Q: Which surface of sulfurtransferase complex subunit TusB, from a gammaproteobacterium, does this 89-residue minibinder cover?
Target: MSTLHTISKSPAKGLLSSCAPLLKQGDALMLLEDGVYYSYQNELDDLLAKGFEVYCLSEDLLARGPADKNLAESKLLDYEGFVDLCCEHDKLVNWF
Starting binder: GKELEKYKEKFEKAAGENGIPGKPISQDNPPPFESEEAAKEFLEEALEELKKYLSDKNIKRLRNHLEKNYPDDLDAQVYFAYAILMYLQ

The two are predicted to dock like this:
């Protein structure tokens, strides 16, 4: 059983510190809406170093800034890719 | 639709909108529907709205996933579909 976690609030809300300890092997993180701002910062470095998959919705990222500032560490998905990712996991856990 | 609006209100209450790191929501404790008919109507409304953003292949995969993982749990199926829809609108 694996879980896809989503974060839709900016880093200022601090949800990653609540979410990250709950990630288990096989889980992934999806950044949407203001959550894409994590991709402009180095807060993801620890998760990525531990081998967790981190994704970002390309539509939301592009709406908020130049794509060339994505640190290339999160993987970009479009809407259909996001739905496919949801279907690759048994459960969604949504952080608001 | 009418059922979609009702569920949005339930979902927002469950999401805990207080600004300090909130509690997550998942399929383990979905907001319940008042009847099986209401849940079925909502699911079809949500899937119809998703067609605005997703290909037929993508929708078919989602339907199959819901039926495989939550075959007797319409509330969980509804939550899964709505959790996707709210990010696409």

A: It covers a patch built from the target's helix around Y79 to C87, the strand from K91 to W95 and the nearby residues T6, S8, L32, E33 and F96. F82, V83, C86, L92 and F96 make much of it greasy, while E80 and D84 add negative charge and K91 adds positive charge. The binder lays a loop (residues 24 to 28) along the strand, sets its third helix beside E80 and D84, and rests its fourth helix on the greasy middle. All of these structures and outcomes are computed by a prediction model, and no experiment confirms them.

Q: Start with S26T + F80V. In the binder, S26 sits in the loop against the target's V93, and F80, on helix 4, rests on the target's C86 and L92. What does the pair do?

A: The modelled interaction stays about as strong, so the starting design remains the current lead. T26 keeps the V93 contact, while V80 only grazes L92. Binder residues L62 and I84 pick up contacts with V83 and F82, which may offset the smaller side chain at 80.

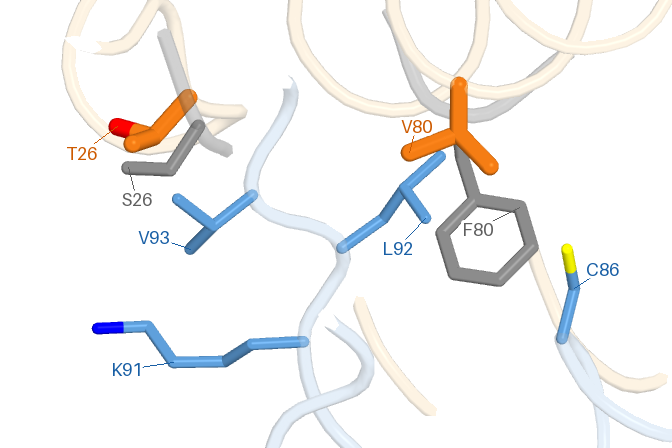
Close-up of S26T + F80V, with the old side chains in gray, the new ones in orange and the target's C86, K91, L92 and V93 in blue. Each close-up shows one of several predicted models, with close polar atoms joined by dashes; the description keeps to bonds found in a majority of the models.

Q: Now D28N + F80V. The binder's loop residue D28 forms a salt bridge with the target's K91, and F80 is again the aromatic contact on C86 and L92. How does this variant compare?

A: It is predicted to be level with the current lead, which stays. N28 has no charge to pair with K91 and merely brushes it, and V80 again grazes L92. Binder N69 gains a hydrogen bond to the backbone of D90, perhaps part of why the losses cost so little.

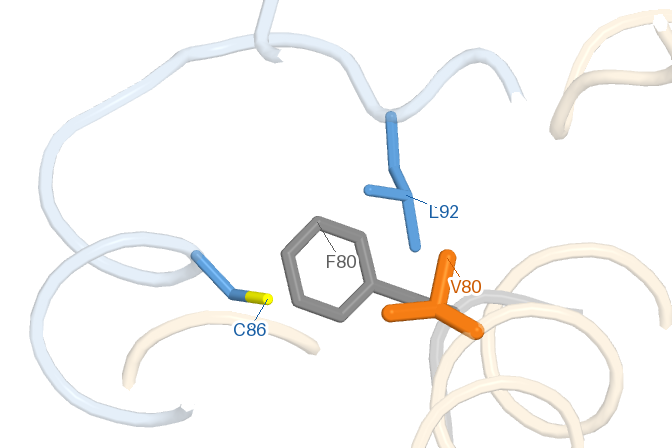
Close-up of F80V beside the target's C86 and L92.

Q: What about Q27F + N58D? Binder Q27 lies on the target's K91 and L92 and hydrogen-bonds to the backbone of L92. Binder N58, on helix 3, touches E80 and V83 and hydrogen-bonds to D84.

A: This mutation pair is expected to hurt badly, and the current lead stays. The model no longer places the binder with any confidence, so the new contacts can't be read. One likely factor is charge: D58 would bring a negative side chain up to the target's E80 and D84. The share due to F27 is unknown.

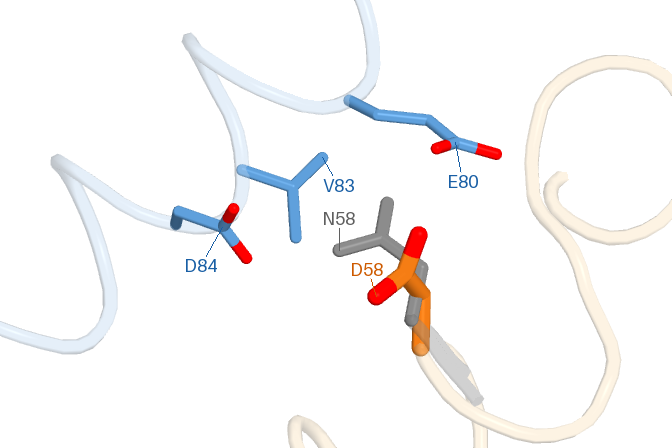
Close-up of N58D near the target's E80, V83 and D84.

Q: Consider D28W + M86S. D28 still holds its salt bridge with the target's K91, and binder M86, on helix 4, rests on N94 and F96.

A: The modelled interaction gets plainly weaker, and the lead is unchanged. W28 grazes N94, S86 grazes E33, and the neighboring loop suffers too: P24 leaves W95, while I25 loses its backbone pairing with N94 and its contact with F96. Serine is a small, polar replacement for a greasy contact on F96, which may contribute, but the two mutations are not separated.

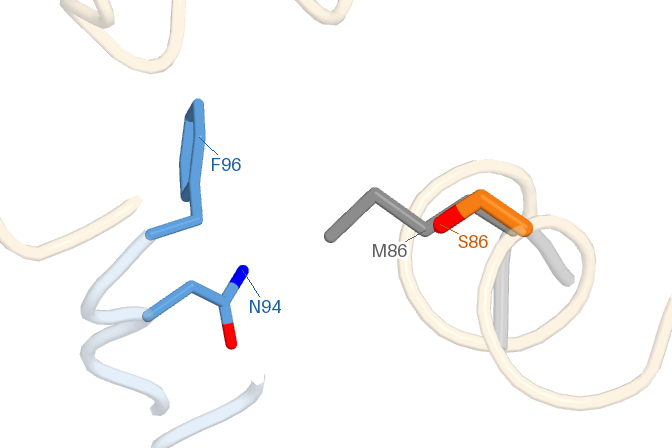
Close-up of M86S by the target's N94 and F96.

Q: Next, R61D + H65L on the binder's helix 3. R61 makes a salt bridge with the target's D84 and touches C87. H65 hydrogen-bonds to the backbone of C87 and H89 and also rests on C87.

A: A plain loss is predicted, so the lead stays. D61 only grazes C87, and L65 keeps its C87 contact but cannot make the hydrogen bonds. Binder L54 and S55 also lose their contacts with E80. Putting a negative charge where a positive one faced D84 probably works against binding.

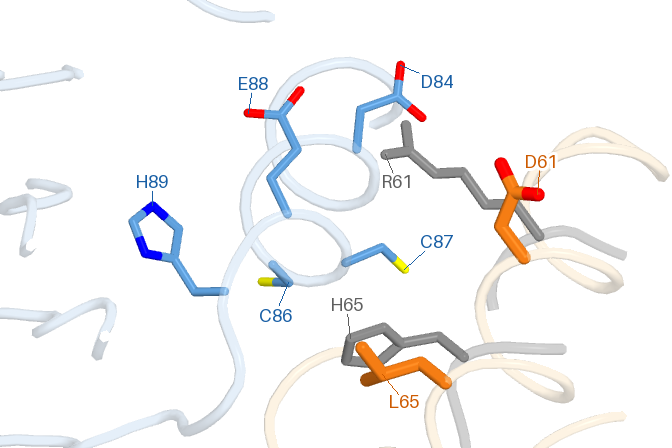
Close-up of R61D + H65L around the target's D84, C86, C87, E88 and H89.

Q: And A15G + Q27A? Binder A15, on helix 1, touches the target's F96, and Q27 is the loop residue that bonds to the backbone of L92.

A: The predicted strength hardly moves, and the current lead holds. G15 has no lasting contact with the target, and A27 just grazes L92. Within this pair, at least, the model seems to tolerate losing both small contributions.

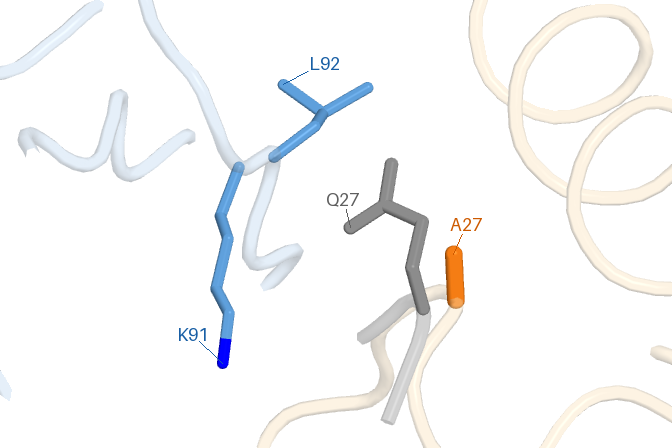
Close-up of Q27A beside the target's K91 and L92.

Q: Try I25Q + L54V. Binder I25 pairs backbone to backbone with the target's N94 and rests on F96. Binder L54, in another loop, touches Y79, E80 and V83.

A: The modelled interaction gets stronger, and this variant becomes the current lead, carrying both mutations forward. Q25 keeps the backbone pairing and the F96 contact, while V54 still touches Y79 and E80 but not V83. Binder N58 also gains a hydrogen bond to the backbone of E80, a possible source of the gain, though the contacts do not settle which mutation matters.

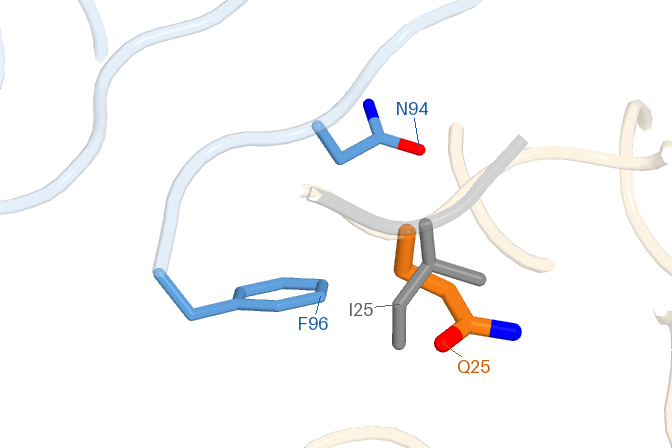
Close-up of I25Q at the target's N94 and F96.

Q: On that lead, what does M86I + L88I do? Both positions are on the binder's helix 4: M86 rests on the target's F96, and L88 on Y79 and F82.

A: There is no real change in the prediction, and the lead stays. I86 and I88 keep the same contacts, although binder Y87 loses its hydrogen bond to T6. One greasy side chain replacing another of similar size probably suits these spots equally well.

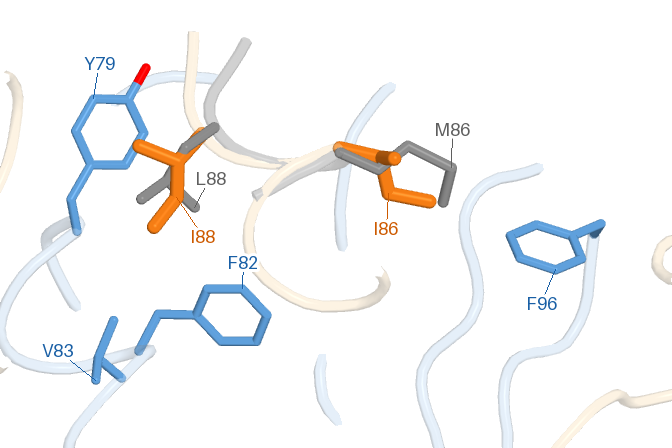
Close-up of M86I + L88I over the target's Y79, F82, V83 and F96.

Q: How about R61N + Y79F? R61 holds the salt bridge with the target's D84 and touches C87, while the binder's own Y79 hydrogen-bonds to the target's N94.

A: The expected binding is about the same, so the lead is kept. N61 only grazes C87, and F79, which has no hydroxyl group, just brushes N94. Binder L62 gains contact with V83, which might compensate. Unlike aspartate, asparagine at 61 adds no negative charge beside D84.

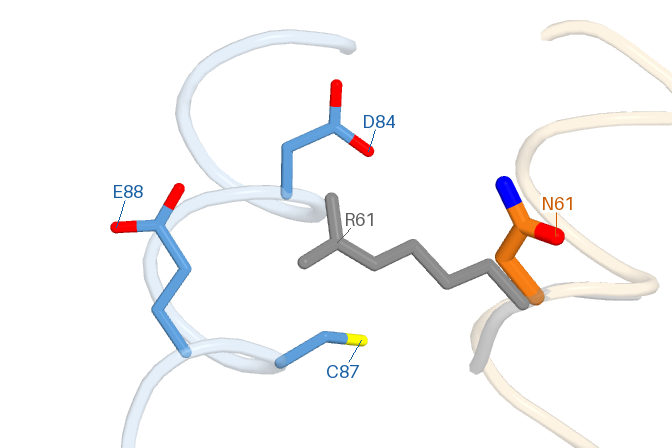
Close-up of R61N near the target's D84, C87 and E88.

Q: Then N58T + Y79N. Binder N58 touches the target's E80 and V83, with hydrogen bonds to D84 and to the backbone of E80. Binder Y79 still bonds to the target's N94.

A: This pair is expected to help, and it becomes the current lead with both mutations kept. T58 hydrogen-bonds to E80 and rests on V83, while N79 leaves the target altogether. Binder Y87 now touches N94. Threonine offers both a polar group for E80 and a greasy one for V83, a plausible fit, but the pair does not show which mutation brings the gain.

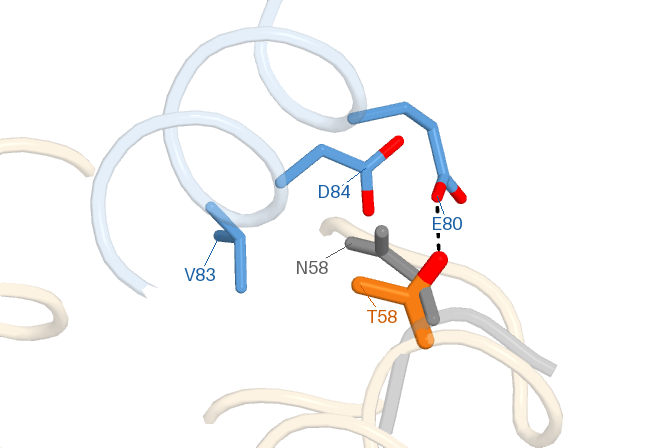
Close-up of N58T facing the target's E80, V83 and D84.

Q: What follows from Q25V + Q27E? Q25 has the backbone pairing with the target's N94 and sits on F96, and Q27 hydrogen-bonds to the backbone of L92.

A: The modelled interaction gets much weaker, so the lead remains. V25 keeps its contacts and adds a backbone hydrogen bond to N94. E27 rests on K91 but gives up the bond to L92, and binder M86 loses F96. A negative charge near K91 should be welcome, so the local contacts do not explain so large a drop.

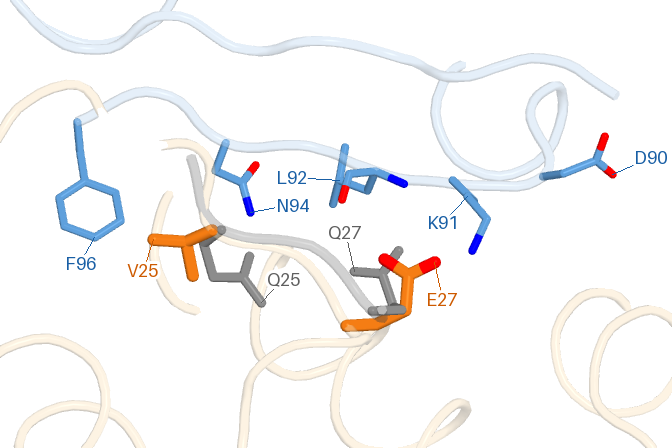
Close-up of Q25V + Q27E along the target's D90, K91, L92, N94 and F96.

Q: Look at Y87L + L88F, near the end of the binder. Y87 hydrogen-bonds to the target's T6 and also touches S8, L32, E33, F82 and N94. L88 rests on Y79 and F82.

A: Binding is predicted to be plainly weaker, and the lead holds. L87 keeps T6, L32, F82 and N94 but drops S8, E33 and the hydrogen bond. F88 adds V83 to its contacts. Leucine lacks tyrosine's polar hydroxyl and aromatic ring, a likely cost here, though F88 may share the blame.

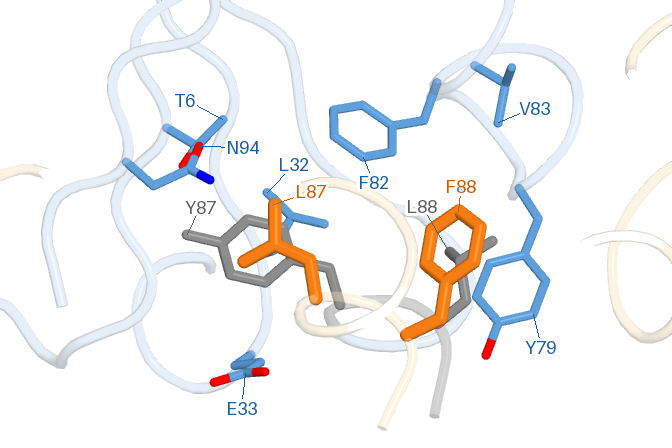
Close-up of Y87L + L88F around the target's T6, L32, E33, Y79, F82, V83 and N94.

Q: And Y53W + F80Q? Binder Y53 rests on the target's Y79, and F80 now touches C86, K91 and L92.

A: A large loss is expected, leaving the lead in place. W53 still sits on the target's Y79, but Q80 keeps only L92. A polar side chain probably suits this greasy spot poorly, although the tryptophan's effect is not isolated.

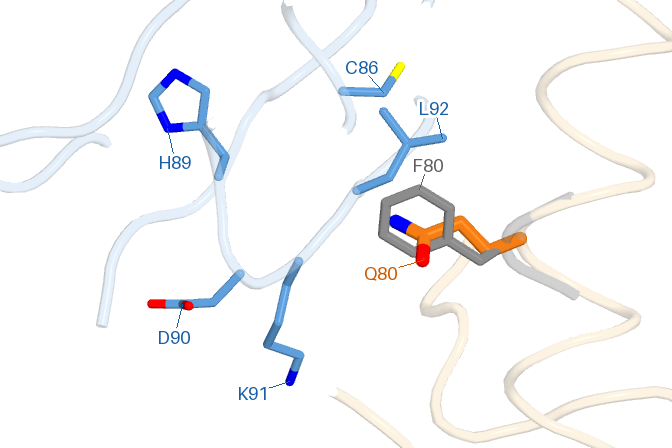
Close-up of F80Q by the target's C86, H89, D90, K91 and L92.

Q: What does V54L + N79Y do? V54 touches the target's Y79 and E80, and binder N79 makes no lasting contact.

A: The modelled interaction gets weaker, so the lead keeps V54 and N79. Yet L54 regains V83, and the binder's Y79 regains its hydrogen bond to N94. Elsewhere, F80 loses K91 and Y87 loses N94. Those losses may outweigh the local gains, which shows that extra contacts at a mutated site need not help overall.

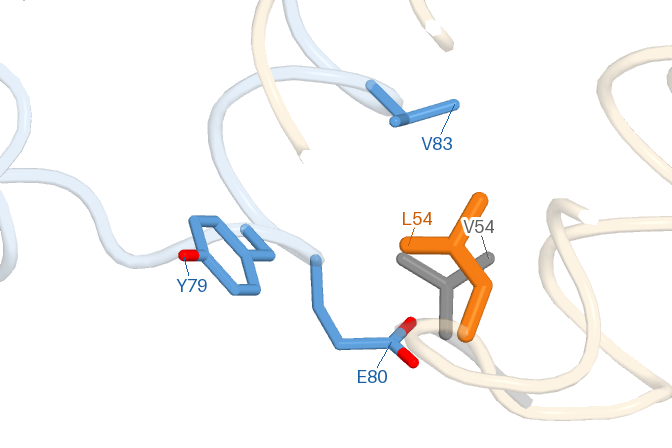
Close-up of V54L against the target's Y79, E80 and V83.

Q: Consider V54H + R61S, with V54 on the target's Y79 and E80, and R61 in its salt bridge with D84 and against C87.

A: This one is expected to hurt, and the lead is unchanged. H54 gains V83 and a hydrogen bond to E80, but S61 only grazes C87. Binder Y53 also loses Y79, and Y87 loses its packing on T6 and N94. The missing charge pairing with D84 may matter, although R61N came through without loss in an earlier pair.

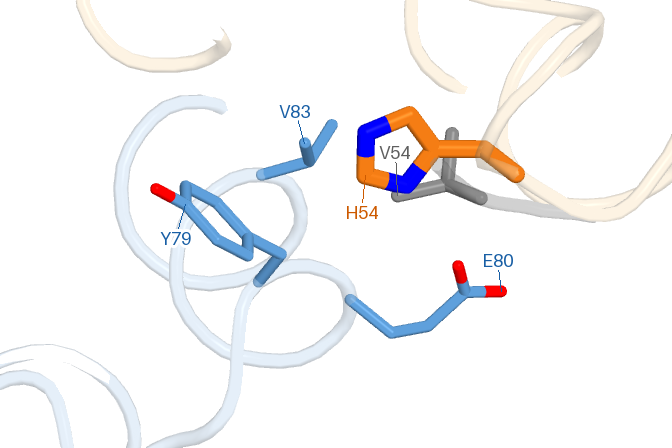
Close-up of V54H at the target's Y79, E80 and V83.

Q: What about R63I + N79Y? Neither binder residue has a lasting contact with the target.

A: The prediction is plainly weaker, so the lead stays. I63 still touches nothing, while the binder's Y79 hydrogen-bonds to the target's N94. As in the other N79Y variant, F80 loses K91 and Y87 loses N94. The new tyrosine may disturb those neighbors, but both tests include a second mutation.

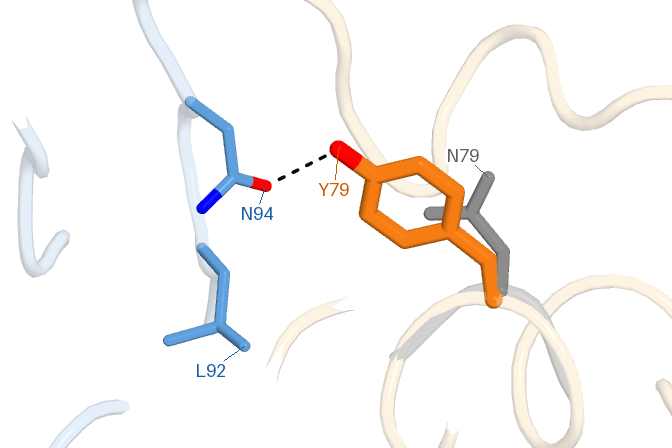
Close-up of N79Y beside the target's L92 and N94.

Q: Now F80V + I84M on helix 4. F80 touches the target's C86, K91 and L92, and I84 touches C86 and L92.

A: The modelled interaction gets far weaker, and the lead holds. V80 only grazes L92; M84 reaches F82, V83 and C86 but leaves L92. Binder H65 also loses its bond to the backbone of H89. Thinner greasy cover over L92 is a likely factor, yet F80V was neutral in two earlier pairs, so its partner or the changed background must matter.

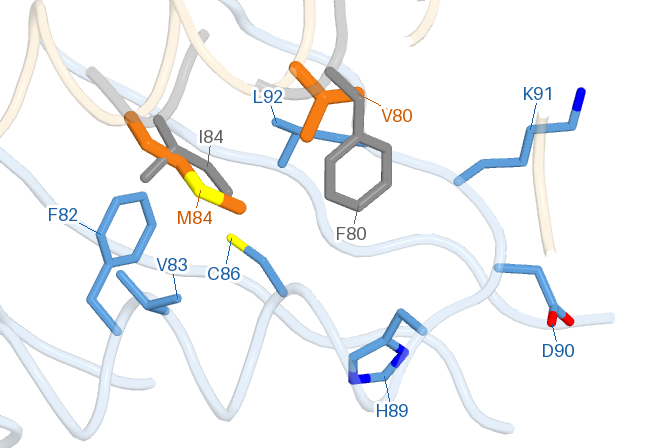
Close-up of F80V + I84M over the target's F82, V83, C86, H89, D90, K91 and L92.

Q: How does G22V + L88P fare? Binder G22 lies in a loop away from the target, and L88 rests on Y79 and F82.

A: It is predicted to bind less well, and the lead is retained. V22 makes no contact, P88 loses both of its own, and Y87 drops T6 and F82 from its packing. Losing leucine's greasy contact is the likelier cause, though G22V cannot be ruled out.

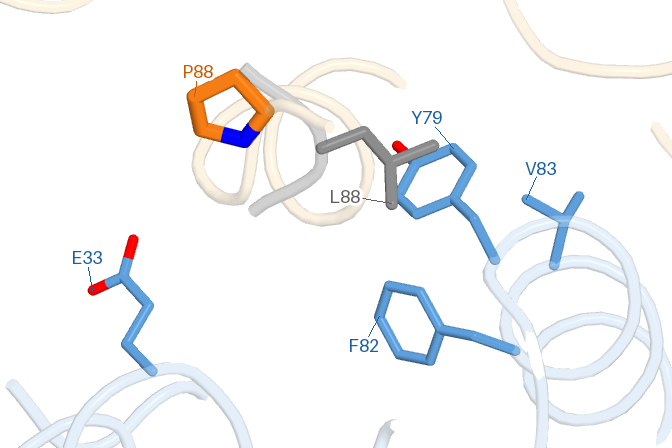
Close-up of L88P near the target's E33, Y79, F82 and V83.

Q: And G22Y + A83N? G22 has no target contact, and binder A83, on helix 4, grazes L92 and N94.

A: The expected binding is weaker, so the lead stands. Y22 still touches nothing, while N83 rests on N94 and hydrogen-bonds to it. The contacts offer no explanation for the loss.

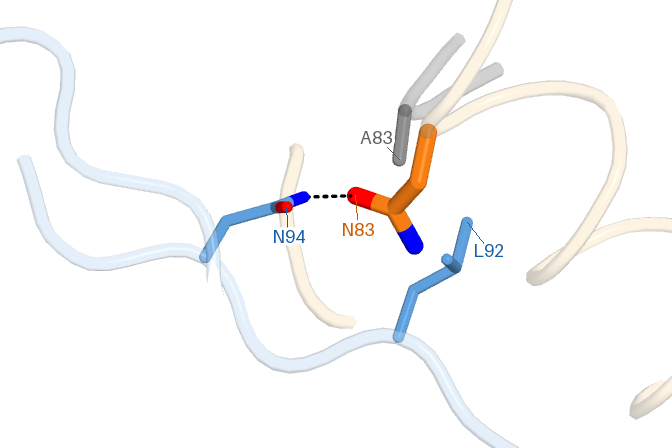
Close-up of A83N by the target's L92 and N94.

Q: Which design is the overall best?

A: It is the lead carrying I25Q, L54V, N58T and Y79N, with a modelled interaction far stronger than the starting design's.
Best design: GKELEKYKEKFEKAAGENGIPGKPQSQDNPPPFESEEAAKEFLEEALEELKKYVSDKTIKRLRNHLEKNYPDDLDAQVNFAYAILMYLQ

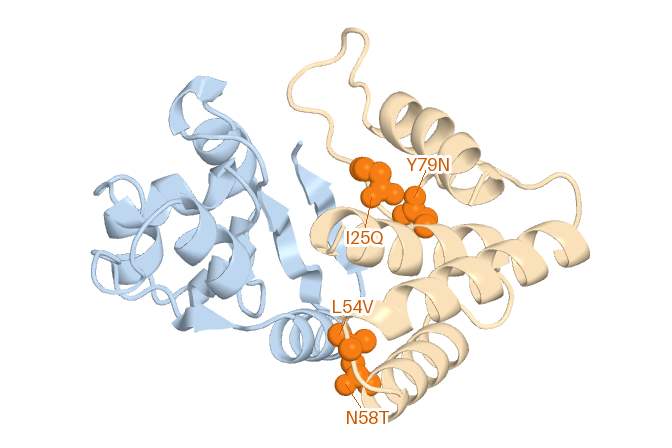
The whole final complex, with the target in pale blue, the binder in pale orange and the side chains that differ from the start as orange spheres.

Q: So what does this target want from a binder?

A: The predictions favor greasy cover over the middle of the patch. On the binder, that means phenylalanine at 80, isoleucine at 84 and leucine at 88, with 86 also greasy; isoleucine serves at 86 and 88 as well. Glutamine at 80, serine at 86 and proline at 88 all appear in weaker variants. Tyrosine at 87 combines an aromatic ring with a polar group and looks worth keeping.

Beside the target's E80 and D84, the predictions favor threonine at 58 and arginine at 61. Aspartate at either position comes with a loss, so added negative charge there is best avoided. Asparagine at 61 is tolerated in one pair. Histidine at 65 bonds to the target's backbone, and its one replacement, leucine, comes in a weaker pair.

Along the strand, the loop's backbone pairing with N94 is worth preserving, with glutamine at 25. Position 27 accepts alanine in one pair, but phenylalanine and glutamate both come with large losses. Aspartate at 28 suits K91, though asparagine costs nothing visible. Valine at 54 and asparagine at 79 belong to the best design, and changing them back coincides with weaker predictions.

Most of these lessons come from paired mutations, so they are leads to test one at a time. Contact counting alone is a poor guide: several variants gain a hydrogen bond and are still predicted to bind less well.